Side-chain replacements in a minibinder against a DUF4352 domain-containing protein

The target is a DUF4352 domain-containing protein from Mycobacteriaceae. The site is a helix bearing both nonpolar and polar side chains, together with neighbouring loops.

Target sequence: MITKVLLPLGFITSLLSACGGGGPSESHPTLIHVGGTGGGAETKVVTAQDGEPGAVGQQVHDGDLAFVVTRVSDAGTVGDVANPALQASATGTFVVVHLEVLNLGQGMRSFLGDEQKLKDATGKEYAPDSMANILARNAEQLEPGAELGPGAQKRSVLVYDVPRGTVPKEIDLHSDYNSKGTRVVLG

Starting binder sequence: EFNEDIDVKELKDKDGKVKFVIKGFSNISVLQDGNKYLAIAERDGEEYKILIKMDDPGNAKVKLVKIQ

This is the structural model for those sequences.
Amino acid sequence: MITKVLLPLGFITSLLSACGGGGPSESHPTLIHVGGTGGGAETKVVTAQDGEPGAVGQQVHDGDLAFVVTRVSDAGTVGDVANPALQASATGTFVVVHLEVLNLGQGMRSFLGDEQKLKDATGKEYAPDSMANILARNAEQLEPGAELGPGAQKRSVLVYDVPRGTVPKEIDLHSDYNSKGTRVVLG
Amino acid sequence: EFNEDIDVKELKDKDGKVKFVIKGFSNISVLQDGNKYLAIAERDGEEYKILIKMDDPGNAKVKLVKIQ
């Protein structure tokens, strides 16, 4: 059975690239820079959409603070590996959350670890372990103090002692104790 | 647990850095994390981690953990 196929002669000349293709839509007023090694230029992050939780690597906002969760990991011990007096061991396991914090406001703002809640897959909430958090910050030589001046960006770490087998789901990040907060999905 | 029997006095050095006098302890070094402090200190040849939470107005809550 032979099917006749009519092929009209049409020149589909390669269309010349028209100027004015839409560029990427980027509308970040001030960007948290992440991974400032190699490459030279800072990597710009994508802001989460309003009303949606962010993801790891996305910029989220609460009040005048912007945040990017850069890494989530687990550890049995945190602190100075060379000095056991400056170490903490988890009762369960440590969930270790690294983030960048930027003050977009015109005044001094504070970022306090106790306000930052981890929520697991069952809905249980955790506050950071205070001793582990201090020791992790010290080992990473992070700036002490909670305050950020206008336009300042700081790295931070949050350490949560959770039962083994806990599945971290999200972190609720707050610019102060009375703020609405913003969520980042961790997995 | 917090130990309410431990006397802690907050001081500032010439650079505005927070220091503590903790009655009965010596060789005190301090790490800060916001409004919380961790002192590493000695008493009777033993080392301790001393978590200090500074509340308003200068009230301190103290937790003591012996370093093993």

The 68-residue binder initially lays its strands against the target helix, with Leu31, Leu38, Leu51 and Val65 covering a nonpolar patch formed by target Met131, Ile134 and Leu135. Binder Asp33 and Lys36 form salt bridges with target Arg137 and Asp114, respectively. All structures and effects on binding are computed rather than measured. Each candidate is built on the baseline, the best design so far, and compared with it.

The predicted effect of Lys36His on binding is favorable. Histidine exchanges the salt bridge to target Asp114 for a hydrogen bond and close contact, while keeping the hydrogen bond to Ser130. A compact ring may fit this polar spot better than a long, flexible chain. His36 enters the baseline.

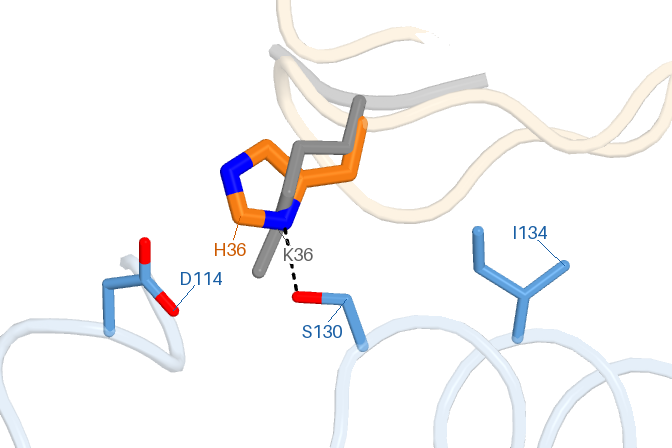
Lys36His beside target Asp114, Ser130 and Ile134, with the old side chain gray, the new one orange and target residues blue. Dashes in these pictures mark polar contacts in a single prediction; the text counts only contacts that most of the models share.

With Gly34Asn/Leu51Tyr, modelled binding deteriorates sharply. Binder position 34 loses its backbone hydrogen bond with target Pro144, and Asp33 loses its bond to target Asn133, although Tyr51 adds one to target Ser130. The loop may need glycine's flexibility, but the two replacements cannot be separated.

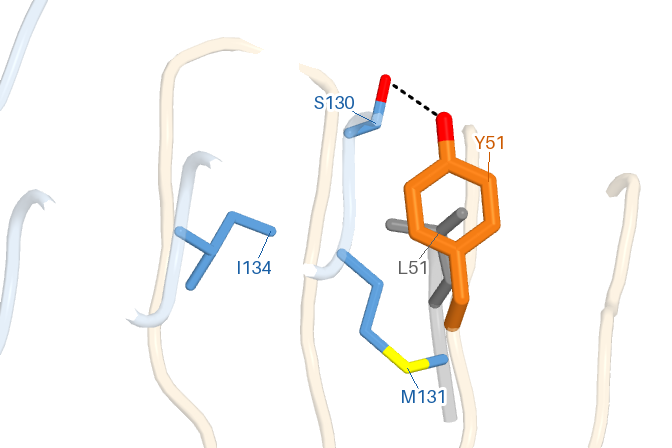
Leu51Tyr beside target Ser130, Met131 and Ile134.

Comparing Val62Thr with the baseline, the predicted advantage goes to the baseline. Neither side chain makes lasting contact with the target, and binder His36 even gains contact with target Ile134. The contacts do not explain the decline.

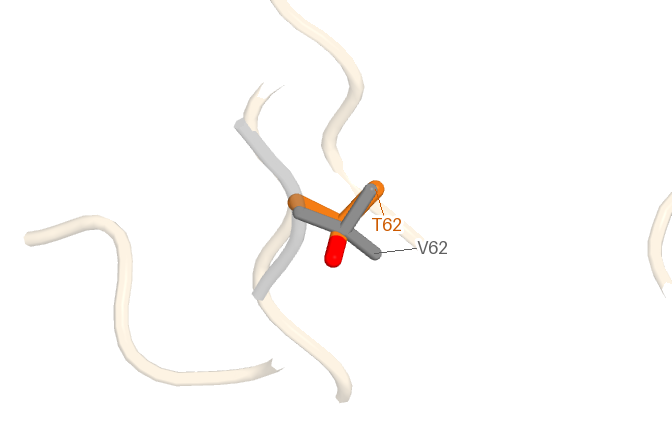
Val62Thr, with no target residue near enough to draw.

The computed effect of Asp33Arg/Leu38Arg/Lys49Leu is strongly detrimental, and the binder cannot be placed reliably. In the baseline arrangement, Arg33 would face the like charge of target Arg137, Arg38 would bring charge onto the nonpolar patch, and Leu49 could not reproduce lysine's hydrogen bond to the target Gln87 backbone. Any of these could contribute.

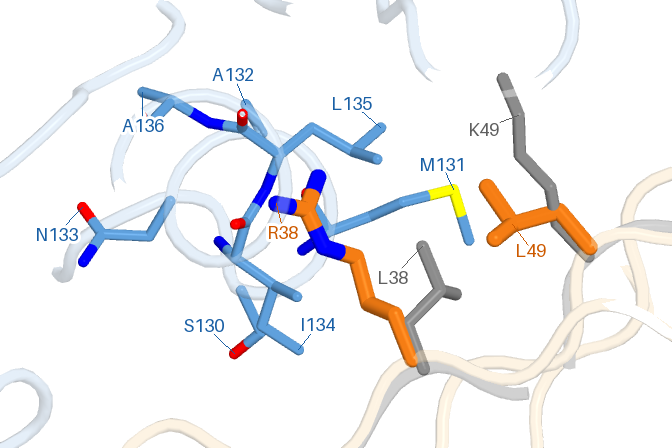
Leu38Arg/Lys49Leu overlaid on the baseline pose, near target Met131, Ile134 and Leu135.

For Leu51Ile, predicted binding weakens. Isoleucine still touches target Met131 but no longer Ser130. Binder Leu38, Ile40 and Ile67 also lose contact with target Met131, Leu86 and Ala85, respectively, though Lys49 gains a bond to the Ala85 backbone. Branching nearer the backbone may shift how the sheet sits.

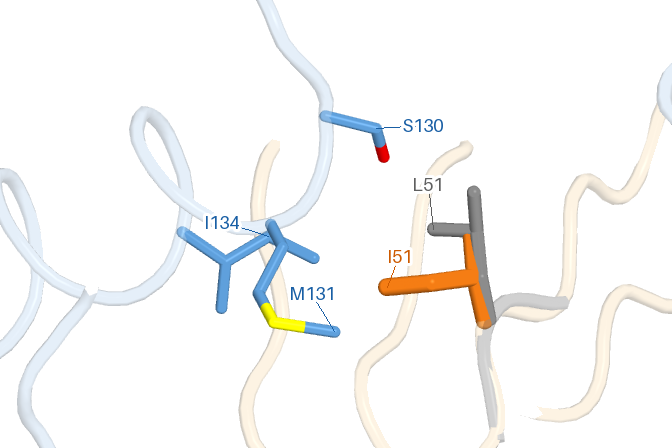
Leu51Ile near target Ser130, Met131 and Ile134, with the old binder overlaid on the new pose.

Against Leu38Ala/Glu47Ala/Leu51Val, the baseline holds the modelled advantage. Ala38 no longer reaches target Leu135, Val51 loses target Ser130, and Ala47 gives up a marginal contact with target Ala85. Binder Val65 also leaves target Met131. Together, the smaller side chains probably cover too little of the helix.

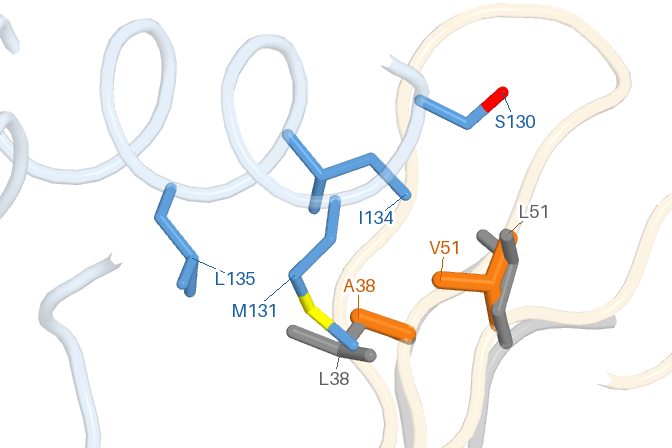
Leu38Ala/Leu51Val beside target Ser130, Met131, Ile134 and Leu135.

The expected effect of Asp33Trp/Leu38Val on binding is strongly favorable. Tryptophan gives up the salt bridge to target Arg137 but still lies against that residue, and also against Phe111, Leu112, Gly113, Asn133, Ala146 and Leu158, with a hydrogen bond to the Phe111 backbone. Val38 keeps target Met131 and Ile134, while binder Lys49 takes over contact with Leu135. The indole's broad surface and NH donor plausibly drive the gain, though neither replacement is tested alone. Both are carried forward.

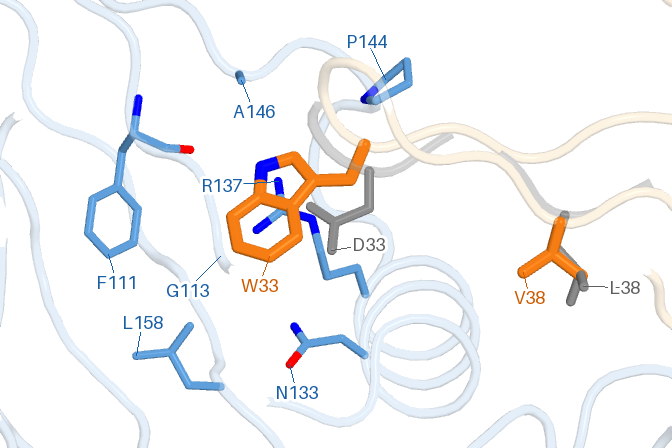
Asp33Trp/Leu38Val with target Phe111, Gly113, Asn133, Arg137, Ala146 and Leu158.

With His36Tyr/Lys49Arg, computed binding deteriorates greatly. Tyr36 hydrogen-bonds to target Asp114 in place of Ser130, and Arg49 adds bonds to the backbone of target Pro84 and Ala85. These additions do not compensate, perhaps because the larger ring suits the space beside Ser130 poorly.

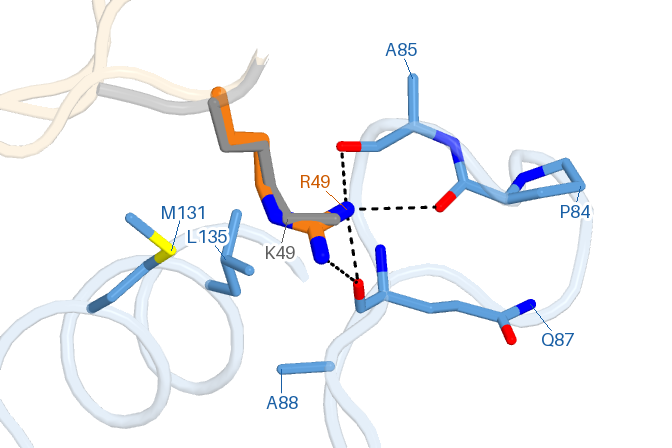
Lys49Arg beside target Pro84, Ala85, Gln87, Met131 and Leu135.

Between Trp33Met/Lys53Asn and the baseline, the prediction heavily favors the baseline, and the candidate has no dependable bound arrangement. Methionine lacks tryptophan's flat ring and hydrogen-bond donor, while asparagine cannot keep the salt bridge from binder Lys53 to target Asp114. Either loss may matter.

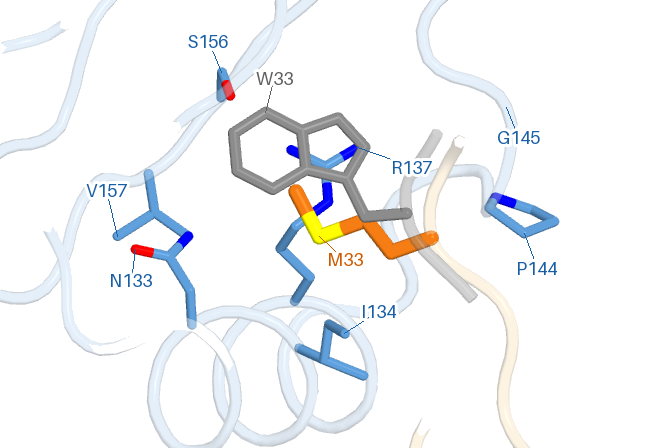
Trp33Met overlaid on the baseline pose, near target Asn133, Ile134, Arg137 and Pro144.

The modelled effect of Val18Pro/His36Lys/Val38Leu is severely detrimental, leaving the binder's placement uncertain. Val18 makes no consistent target contact, but proline could disrupt its strand. The other replacements restore starting residues facing target Ser130 and the nonpolar patch, which may fit less well alongside binder Trp33.

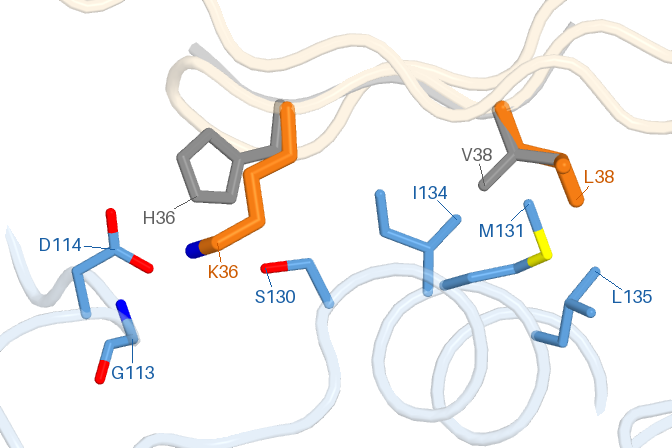
His36Lys/Val38Leu overlaid on the baseline pose, near target Asp114, Ser130, Met131 and Ile134.

For His36Gln, predicted binding falls steeply, and no reliable complex emerges. Glutamine could in principle replace histidine's hydrogen bond to target Ser130, so this single replacement suggests that the ring's shape and rigidity matter as well as its polarity.

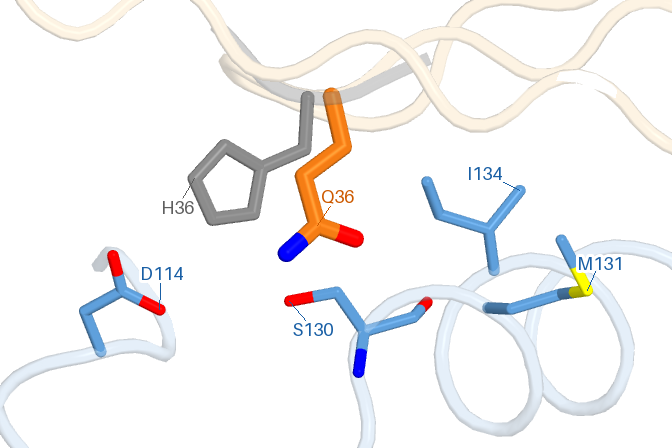
His36Gln overlaid on the baseline pose, near target Asp114, Ser130, Met131 and Ile134.

Comparing Glu10Lys/Glu47Gln/Ile67Val with the baseline, the computed advantage goes to the candidate. Val67 touches target Pro84 as well as Ala85, and binder Ile40 and Lys49 both settle against Ala85, although Lys49 leaves target Leu135. Position 10 still has no lasting contact, and position 47 still only grazes Ala85. A closer fit to this target loop may explain the gain, though the binder's charge changes too. All three replacements join the baseline.

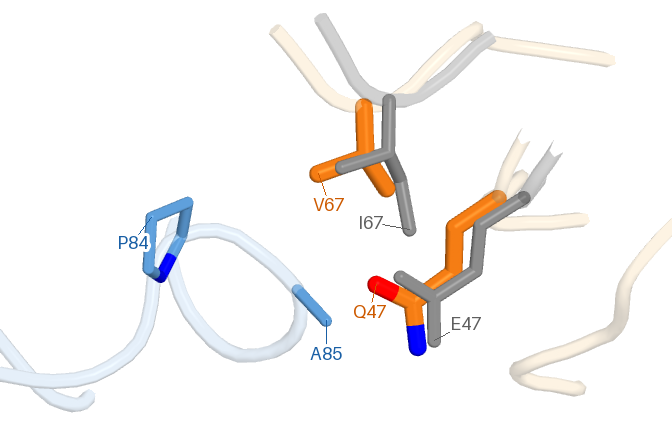
Glu47Gln/Ile67Val beside target Pro84 and Ala85.

The predicted effect of Trp33Glu/Val38Leu/Lys49Arg is strongly detrimental. Glu33 forms a salt bridge with target Arg137, and Leu38 and Arg49 both reach target Leu135. However, most of tryptophan's contacts disappear, as does the bond from binder Gly34 to target Pro144. A charge pair appears to be a poor substitute for the ring.

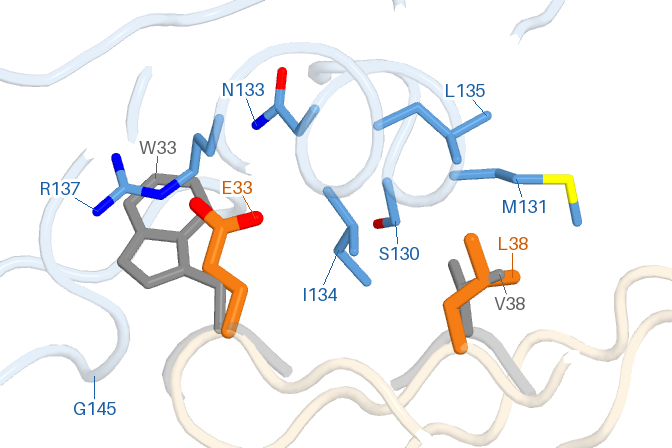
Trp33Glu/Val38Leu beside target Met131, Ile134, Leu135 and Arg137.

With Gln32Asp/Val65Asn, expected binding deteriorates markedly. Where Gln32 only brushes the target, Asp32 makes hydrogen bonds with Arg137 and the Gly145 backbone. Meanwhile, binder Trp33 shifts from target Phe111 and Leu112 toward Ser130 and Ile134, and polar Asn65 scarcely reaches target Met131. Both the displaced ring and the reduced nonpolar contact are plausible causes.

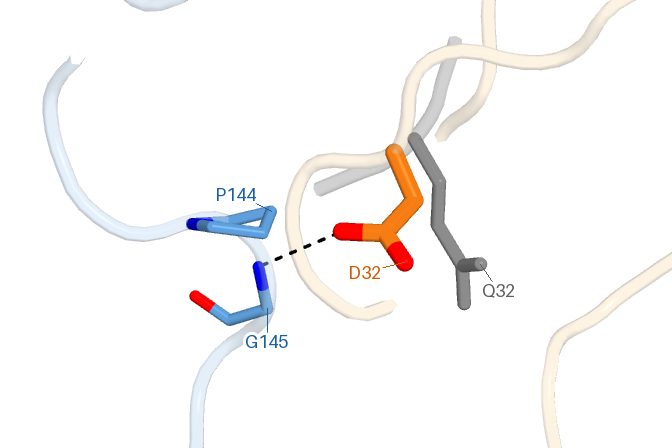
Gln32Asp beside target Pro144 and Gly145.

Against Trp33Val/Val38Met, the baseline has a large predicted advantage, and the candidate's position on the target is unresolved. Valine is probably too small to span the space between target Phe111 and Arg137, while methionine may crowd target Met131 and Ile134.

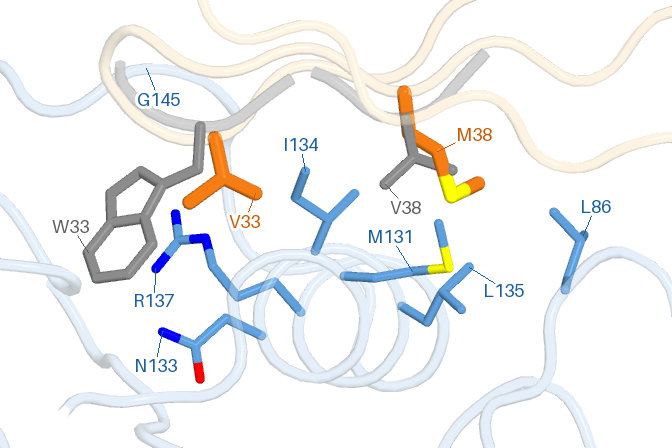
Trp33Val/Val38Met overlaid on the baseline pose, near target Met131, Ile134, Leu135 and Arg137.

The computed effect of Tyr37Met/Gln47Met is highly detrimental. Position 37 only skims target Ile134 before and after, and Met47 loses a faint contact with target Ala85. Elsewhere, binder Trp33 and Gly34 lose their hydrogen bonds to the backbones of target Phe111 and Pro144. The effect seems indirect, possibly because Tyr37 supports the hairpin carrying those binder residues.

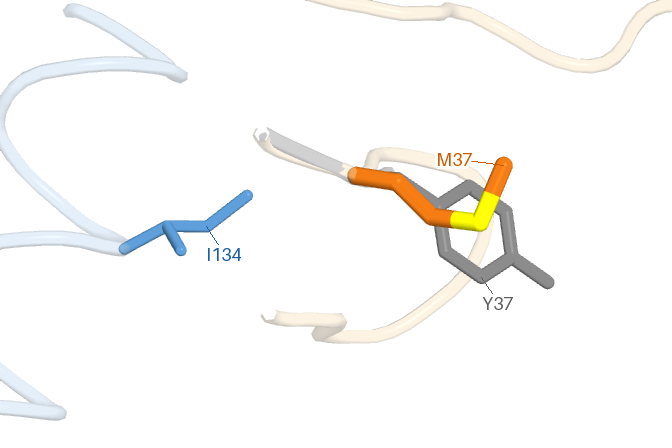
Tyr37Met beside target Ile134.

For Trp33Asp/His36Tyr/Val67Ile, modelled binding worsens sharply. Asp33 recovers the salt bridge to target Arg137 at the cost of tryptophan's broad contact, Tyr36 loses the hydrogen bond to target Ser130, and Ile67 no longer touches target Pro84. Binder Gly34 and Lys49 also lose their links to target Pro144 and Ala85, so the penalty may be shared.

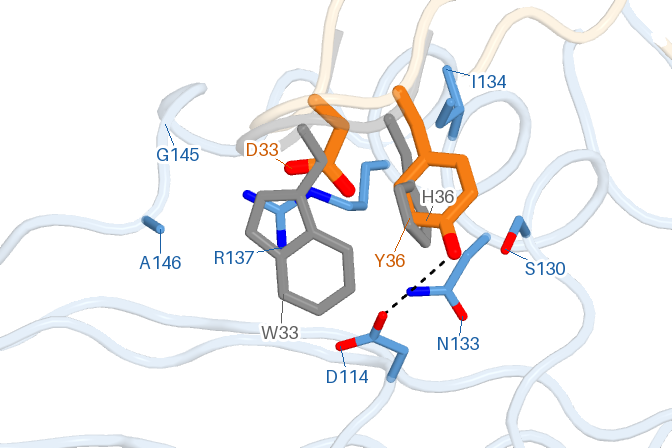
Trp33Asp/His36Tyr beside target Asp114, Ser130, Ile134 and Arg137.

The best design overall carries Glu10Lys/Asp33Trp/Lys36His/Leu38Val/Glu47Gln/Ile67Val. It is predicted to bind far better than the starting design, and its interface is modelled with confidence.

Final binder sequence: EFNEDIDVKKLKDKDGKVKFVIKGFSNISVLQWGNHYVAIAERDGEQYKILIKMDDPGNAKVKLVKVQ

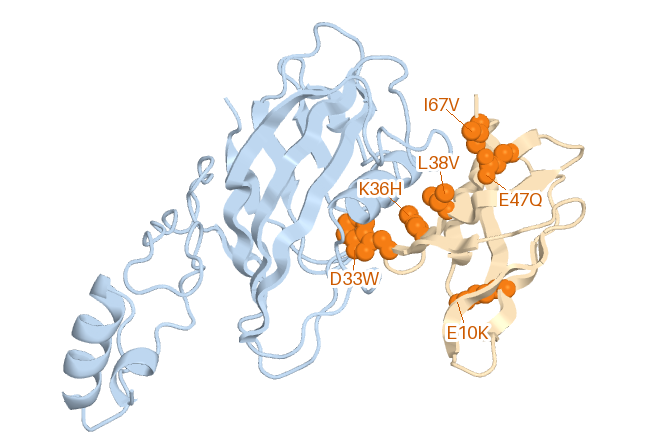
The final complex, with the target pale blue, the binder pale orange and side chains that differ from the start as orange spheres.

Against this target, the predictions favor a nonpolar sheet surface over the helix, bordered by well-placed hydrogen bonds. They favor tryptophan at binder position 33, lying between target Phe111, Arg137 and Leu158, with Gly34 beside it bonding to the target Pro144 backbone. Histidine is preferred at position 36, facing target Asp114 and Ser130, and leucine at position 51, over target Ser130 and Met131; both preferences have support from single replacements. Binder Leu31, Val38 and Val65 complete the aliphatic cover of the helix, while Ile40, Lys49 and Val67 hold the target loop from Pro84 to Gln87, with lysine donating a hydrogen bond to its backbone.

The predictions disfavor glutamine at position 36, isoleucine at 51 and, away from the interface, threonine at 62. Judging only from combined replacements, they also disfavor smaller or charged residues at 33, a long or charged residue at 38, arginine at 49 and a polar residue at 65. Added salt bridges and hydrogen bonds bring no net predicted benefit in candidates that also remove or displace Trp33 or His36.